# Fitting a minibinder to a Pseudomonas PemK/MazF toxin

This site poses a mixed chemical problem. Its greasy side chains need covering, but they lie beside backbone groups and acidic residues that are costly to take out of water without a partner. The target is a Pseudomonas PemK/MazF family toxin from a type II toxin-antitoxin system, and the binder is a helical protein of 64 residues.

Target sequence: MKKAKFDRGDIVMIMMSAPGEEYLESRPALVLTPALYNASGLALVAPISLGGDFAKHAGFAVSISEFFGTTSQAVVLCNQIYSVDLEARDAVRDGSLPGEVVNEVLARIQALVDIGDGS

Starting binder: QKIPKEQRNRLYFQFYKMYSGLKRYVKENNVGSELAQELYSLLIDFFKQIMGEKEVERFLKRYQ

In silico complex, binder last:
């Protein structure tokens, strides 16, 4: 019997390579879709930037630094969400964020769409 | 700044990919109709939350 491995709010480390790179890197992301759905193949995630320039992402990012160590700025990039097969990418769950933070991320994702509804 | 348009386009593309992927999963794994309906509803409700009902309904009408 398979158990759901990933749920909304989980922080996952996803093995990925940049185009043309010769090595794999583990990249953090926040799972946005619920567990029952995630077992079906593709999950929707938002990338987490560690130590990035928060000012470049103002308005698009939700700060989550308080849930990480104090050595880097951590933000969820609400304008860079993508779908990924977490199992195929050998994702590993490495913690989770409180539901209120996940809701803030989802609201920011929606707010970015609503601002441009008429354009 | 072009972010709202890019965000809308990105969400539409991700919805398309995930909807297509779910359809493939349901077929390949012979998912029963009750569970399949639940999975589609979860995906649809999730995207209604982040894109709005009008945008989701527009995509579903086109995609059918």
């Amino acid at each position: 019997m398979k158990k759901a491995k990933f749920d909304r709010g989980d922080i996952v480390m996803i093995m990925m390579s940049a185009p043309g790179e010769e090595y794999l890197e583990s990249r953090p992301a926040l799972v946005l879709t619920p567990a029952l759905y995630n077992a079906s193949g593709l999950a929707l995630v938002a990338p987490i930037s560690l130590g990035g320039d928060f000012a470049k992402h103002a308005g698009f990012a939700v700060s989550i630094s308080e849930f990480f160590g104090t050595t880097s700025q951590a933000v969820v990039l609400c304008n860079q969400i993508y779908s990924v097969d977490l199992e195929a990418r050998d994702a590993v769950r490495d913690g989770s964020l409180p539901g209120e933070v996940v809701n803030e991320v989802l609201a920011r994702i929606q707010a970015l769409v609503d601002i441009g509804d008429g354009s | 700044q072009k972010i709202p348009k890019e965000q809308r386009n990105r969400l539409y593309f991700q919805f398309y990919k995930m909807y297509s992927g779910l359809k493939r999963y349901v077929k390949e794994n012979n998912v029963g109709s009750e569970l399949a309906q639940e999975l589609y509803s979860l995906l649809i409700d999730f995207f209604k939350q982040i894109m709005g009902e009008k945008e989701v309904e527009r995509f579903l009408k086109r995609y059918q």

The structures are models, and every verdict on whether binding grows, shrinks or holds comes from computation rather than measurement. Each trial makes swaps in the binder and is compared with the baseline, the best design so far.

## 1. M18L and I44L

Binder M18, in helix 1, lies against target Y37, L42, A43, L44 and S83, and its backbone hydrogen-bonds to Y37. Binder I44, in helix 2, makes no lasting contact.

The predicted change for M18L with I44L is a large decrease in binding. The variant cannot be placed reliably, and this trial alone cannot say which swap is responsible. Both are dropped.

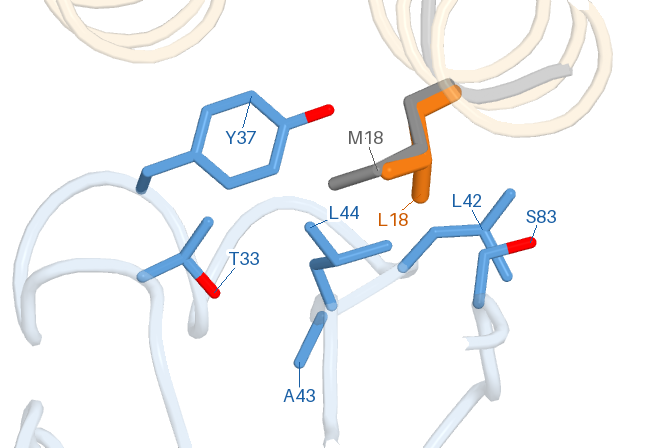
M18L overlaid on the earlier pose near target Y37, L42, L44 and S83, with the old side chain gray, the new one orange and target residues blue. In every panel, a dashed line is a polar contact in that particular model; the text goes by what most predictions agree on, which may be fewer bonds.

## 2. M18L

The same swap now comes alone, replacing the methionine nestled among target Y37, L44 and their neighbors.

Predicted binding trails the baseline by far, again without a dependable pose, so M18L is enough to cause the loss. Leucine is similarly greasy, but its shorter, branched chain probably cannot follow the path of a flexible methionine. M18 stays.

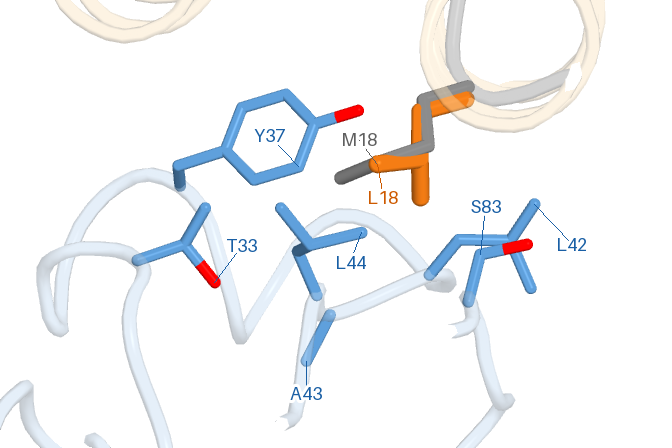
M18L overlaid on the earlier pose among target Y37, L42, A43, L44 and S83.

## 3. Q7M and R10H

In helix 1, binder Q7 hydrogen-bonds to the backbone of target C78 and I109 and touches L112 and V113. Binder R10 bonds to the backbone of target N79 and I81 and rests against Q80 and I81.

With both swaps in place, predicted binding stays about level. M7 loses the hydrogen bonds but touches target N79, I81, L112 and V113, while H10 keeps the bond to I81. Added nonpolar contact may offset the lost bonds. The baseline is unchanged.

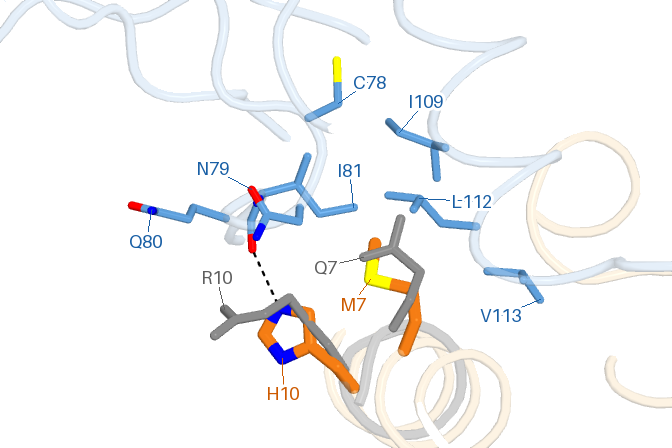
Q7M and R10H beside target C78, N79, I81, I109, L112 and V113.

## 4. Y25L and F46D

Binder Y25, in helix 1, touches target S40. Binder F46, in helix 2, covers target L32, T33, L44 and L106.

According to the model, the pair sharply decreases binding, leaving no trustworthy pose. Aspartate would be expensive to bury in this largely nonpolar patch, though losing the tyrosine may also matter. Neither swap is kept.

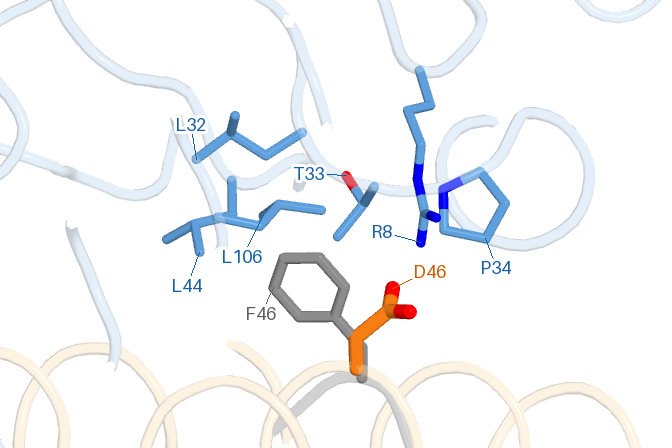
F46D overlaid on the earlier pose near target L32, T33, L44 and L106.

## 5. Y16F and Q49E

Binder Y16, in helix 1, has no regular partner on the target. Binder Q49, in helix 2, only grazes target L106 and Q110.

The computed effect is a large decrease in binding, with no reliable placement. Removing a hydroxyl and adding a charge look like modest changes, and the sparse contacts do not explain the result. Both are discarded.

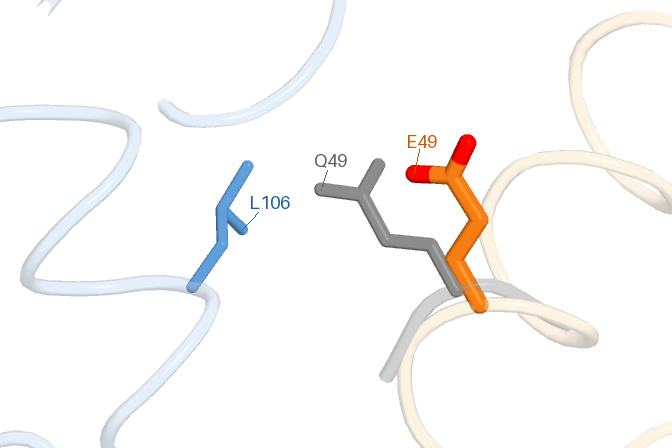
Q49E beside target L106.

## 6. L43N and Q49Y

Binder L43, in helix 2, leans on target Y37, while binder Q49 skims target L106 and Q110.

Modelled binding falls far short of the baseline, and the pose is uncertain. Asparagine is a poor substitute for leucine against an aromatic ring and is less comfortable in a helix, but the bulky Y49 could also be at fault. The baseline stands.

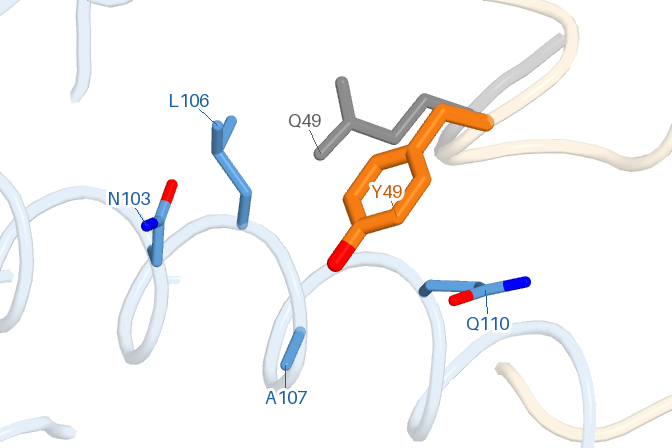
Q49Y overlaid on the earlier pose near target N103, L106, A107 and Q110.

## 7. F46V

This swap shrinks the binder ring that spans target L32, T33, L44 and L106.

With F46V in place, predicted binding falls steeply, and no convincing pose emerges. In this sequence, the surrounding residues may be unable to make up for the lost coverage. The baseline keeps F46.

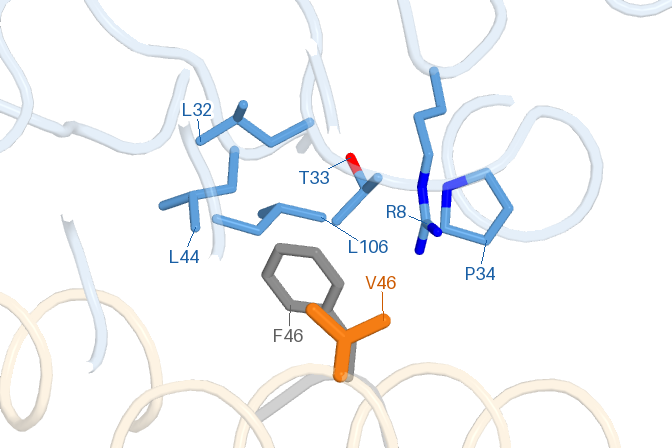
F46V overlaid on the earlier pose near target L32, T33, L44 and L106.

## 8. K5R and E55R

Neither binder K5, in helix 1, nor binder E55, in helix 3, keeps up any contact with the target.

According to the model, the pair increases binding. R5 remains unengaged, while R55 touches target V113 and forms a salt bridge with D114. Reversing the charge beside an acidic residue is a plausible explanation, although neither swap is tested alone. Both enter the baseline.

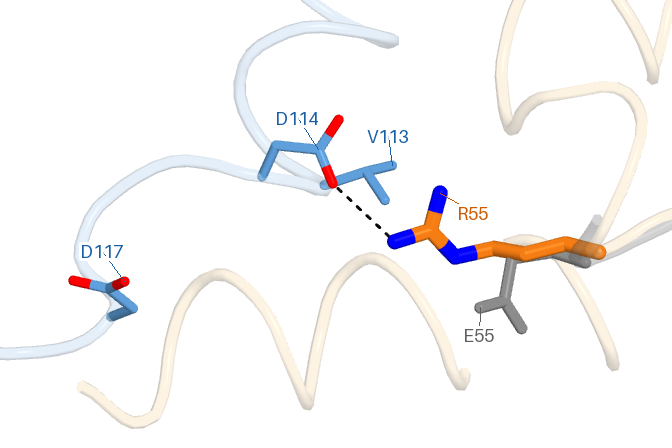
E55R beside target V113, D114 and D117.

## 9. L39M

Binder L39, in helix 2, sits against target L36.

The predicted change for L39M is an increase in binding. M39 keeps L36 and also reaches target S40, probably thanks to its longer, flexible chain. Elsewhere, binder K17 gains a hydrogen bond to the backbone of target S83, binder L42 meets target P34, and binder M18 loses touch with target L42 and A43. A small resettling of the interface may therefore contribute. M39 is carried forward.

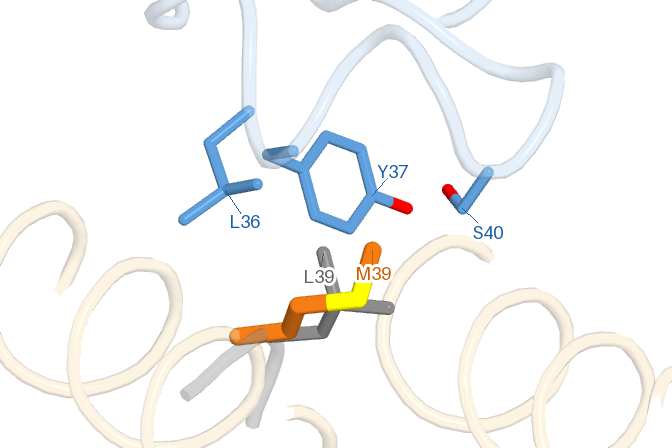
L39M beside target L36, Y37 and S40.

## 10. L43Y

Binder L43, which rests against target Y37, becomes a tyrosine itself.

Predicted binding lags far behind the baseline, with no credible pose. Two rings can pair well given room, but this space may suit only a compact, nonpolar side chain, a reading that also fits trial 6. L43 stays.

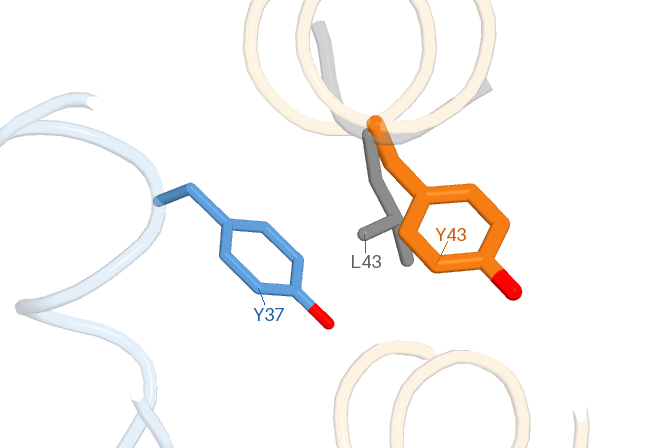
L43Y beside target Y37.

## 11. Q7E and L35E

Binder Q7 bonds to the backbone of target C78 and I109 and touches N79, L112 and V113. Binder L35, in helix 2, contacts target M1.

With both glutamates in place, modelled binding falls sharply. E7 only brushes target N79, and E35 only brushes target L36. Binder M18 gains target T33, but binder R8, R10 and L11 lose links to target V113, I81 and I109, respectively.

Glutamate cannot donate hydrogen bonds to backbone carbonyls. Since methionine is tolerated in trial 3, burying a charge is a likelier problem than lost bonds alone, and E35 may share the blame. Both are dropped.

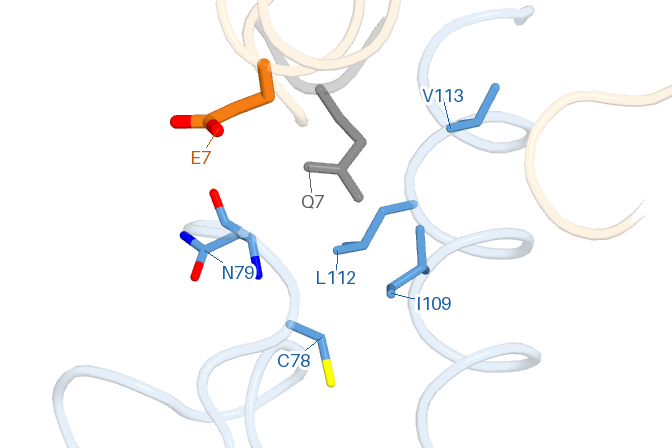
Q7E beside target C78, N79, I109, L112 and V113.

## 12. R8Q and R55M

Binder R8, in helix 1, touches target V113 and hydrogen-bonds to its backbone. Binder R55 also touches V113 and, in this baseline, forms salt bridges with target D114 and D117.

According to the model, the pair decreases binding. Q8 still touches V113 but loses the bond, M55 has no lasting contact, and binder K17 loses its bond to target S83. Removing positive charge near the aspartates probably hurts, though the swaps cannot be separated. Both arginines stay.

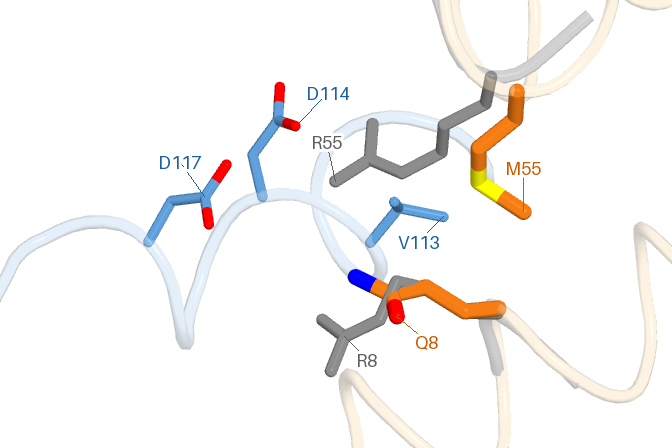
R8Q and R55M beside target V113, D114 and D117.

## 13. F46Y and I50W

Binder F46 covers target L32, T33, L44 and L106. A turn further along helix 2, binder I50 meets target L106 and I109.

The computed result is a large decrease in binding and an unresolved pose. Both swaps add bulk, and one adds a hydroxyl beside leucines, so crowding or a buried polar group may be the cause. Neither is adopted.

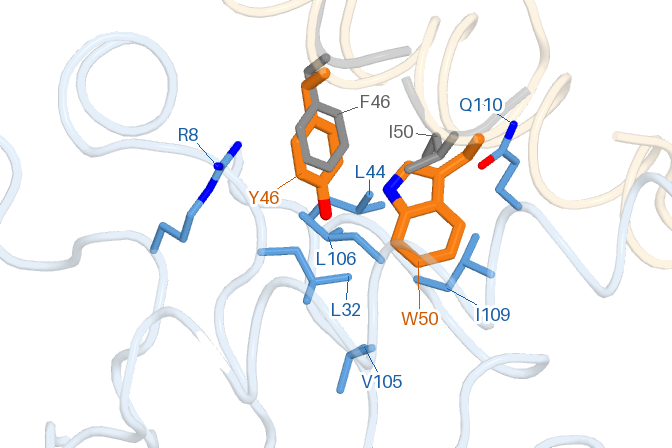
F46Y and I50W overlaid on the earlier pose near target L32, L44, L106 and I109.

## 14. Y12E and F46V

Binder Y12, in helix 1, has no consistent contact with the target. Binder F46 still spans target L32, T33, L44 and L106.

Predicted binding surpasses the baseline. E12 makes no steady contact either, and V46 touches only target T33. However, binder F47 now reaches target L44, binder K17 meets target L42, and binder M18 regains target A43.

Neighbors appear to compensate for the smaller side chain. The contrast with trial 7 could come from Y12E or from the swaps kept since then, so valine cannot be credited alone. Both swaps join the baseline.

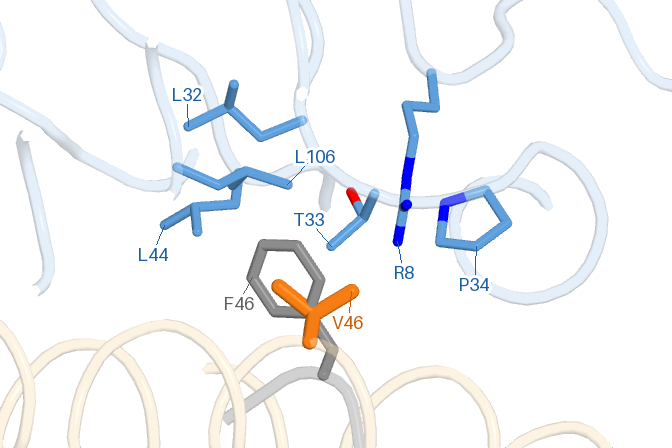
F46V beside target L32, T33, L44 and L106.

## 15. V46P and M51L

Binder V46 touches target T33, while binder M51, also in helix 2, has no persistent contact.

With these swaps in place, predicted binding drops steeply and the pose is undetermined. Proline lacks the backbone NH that a helix needs and may distort helix 2, although M51L is not ruled out. Both are discarded.

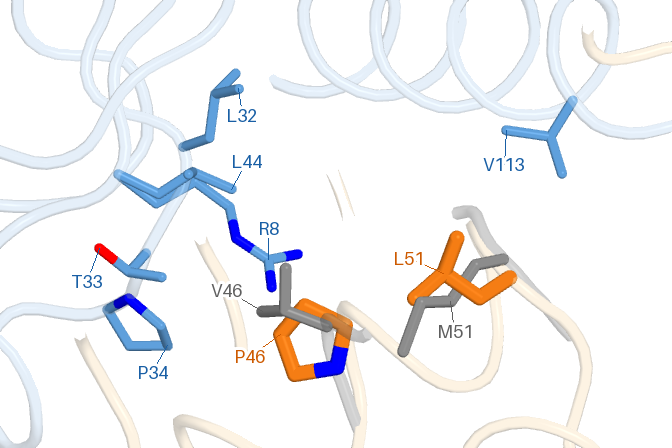
V46P and M51L overlaid on the earlier pose near target L32, T33, L44 and V113.

## 16. P4Q and V46P

Binder P4, early in helix 1, rests against target I115, and binder V46 against target T33.

According to the model, this pair greatly decreases binding and leaves no dependable pose. Proline at 46 is shared with trial 15, which strengthens the case for a disrupted helix without clearing P4Q. Neither is kept.

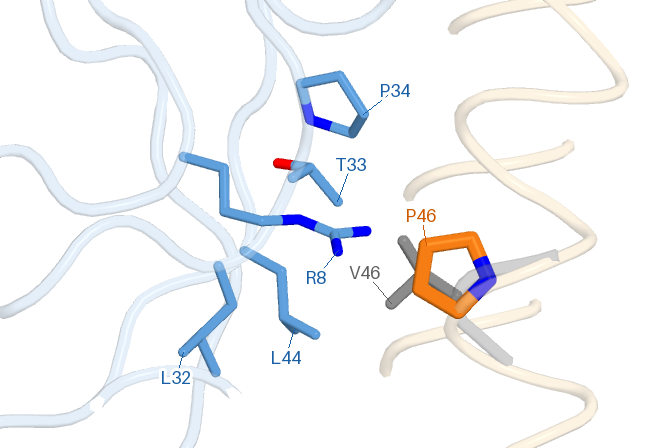
V46P overlaid on the earlier pose near target L32, T33, P34 and L44.

## What this target wants

The best design comes from trial 14 and carries K5R, Y12E, L39M, F46V and E55R. It is predicted to bind far better than the start, with a confidently modelled interface.

Final binder: QKIPREQRNRLEFQFYKMYSGLKRYVKENNVGSELAQEMYSLLIDVFKQIMGEKRVERFLKRYQ

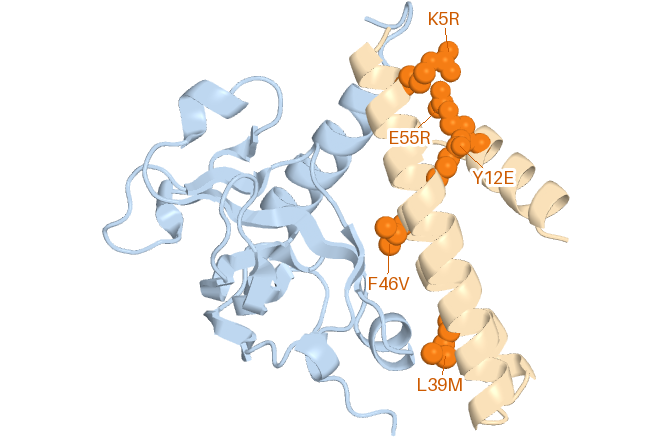
The final complex, with the target pale blue, the binder pale orange and side chains that differ from the start as orange spheres.

Along binder helix 1, the predictions favor a flexible methionine at 18, against target Y37 and L44, with L11 covering target I81 and I109. Binder Q7, R10, Q14 and K17 supply hydrogen bonds to the target backbone, notably from C78 to S83, although the M7 and H10 pair is tolerated.

Along binder helix 2, they favor fitted nonpolar side chains: methionine at 39 for target L36 and S40, leucine at 43 for target Y37, and isoleucine at 50 for target L106 and I109. Position 46 depends on context, with valine succeeding in a design where binder F47 covers target L44. In helix 3, they favor arginine at 55, facing target D114.

The predictions argue most directly against leucine at binder position 18 and tyrosine at 43. Paired swaps also caution against proline within helix 2, extra bulk at 46 and 50, acidic side chains at 7, 35, 46 or 49, and removing the arginines at 8 and 55.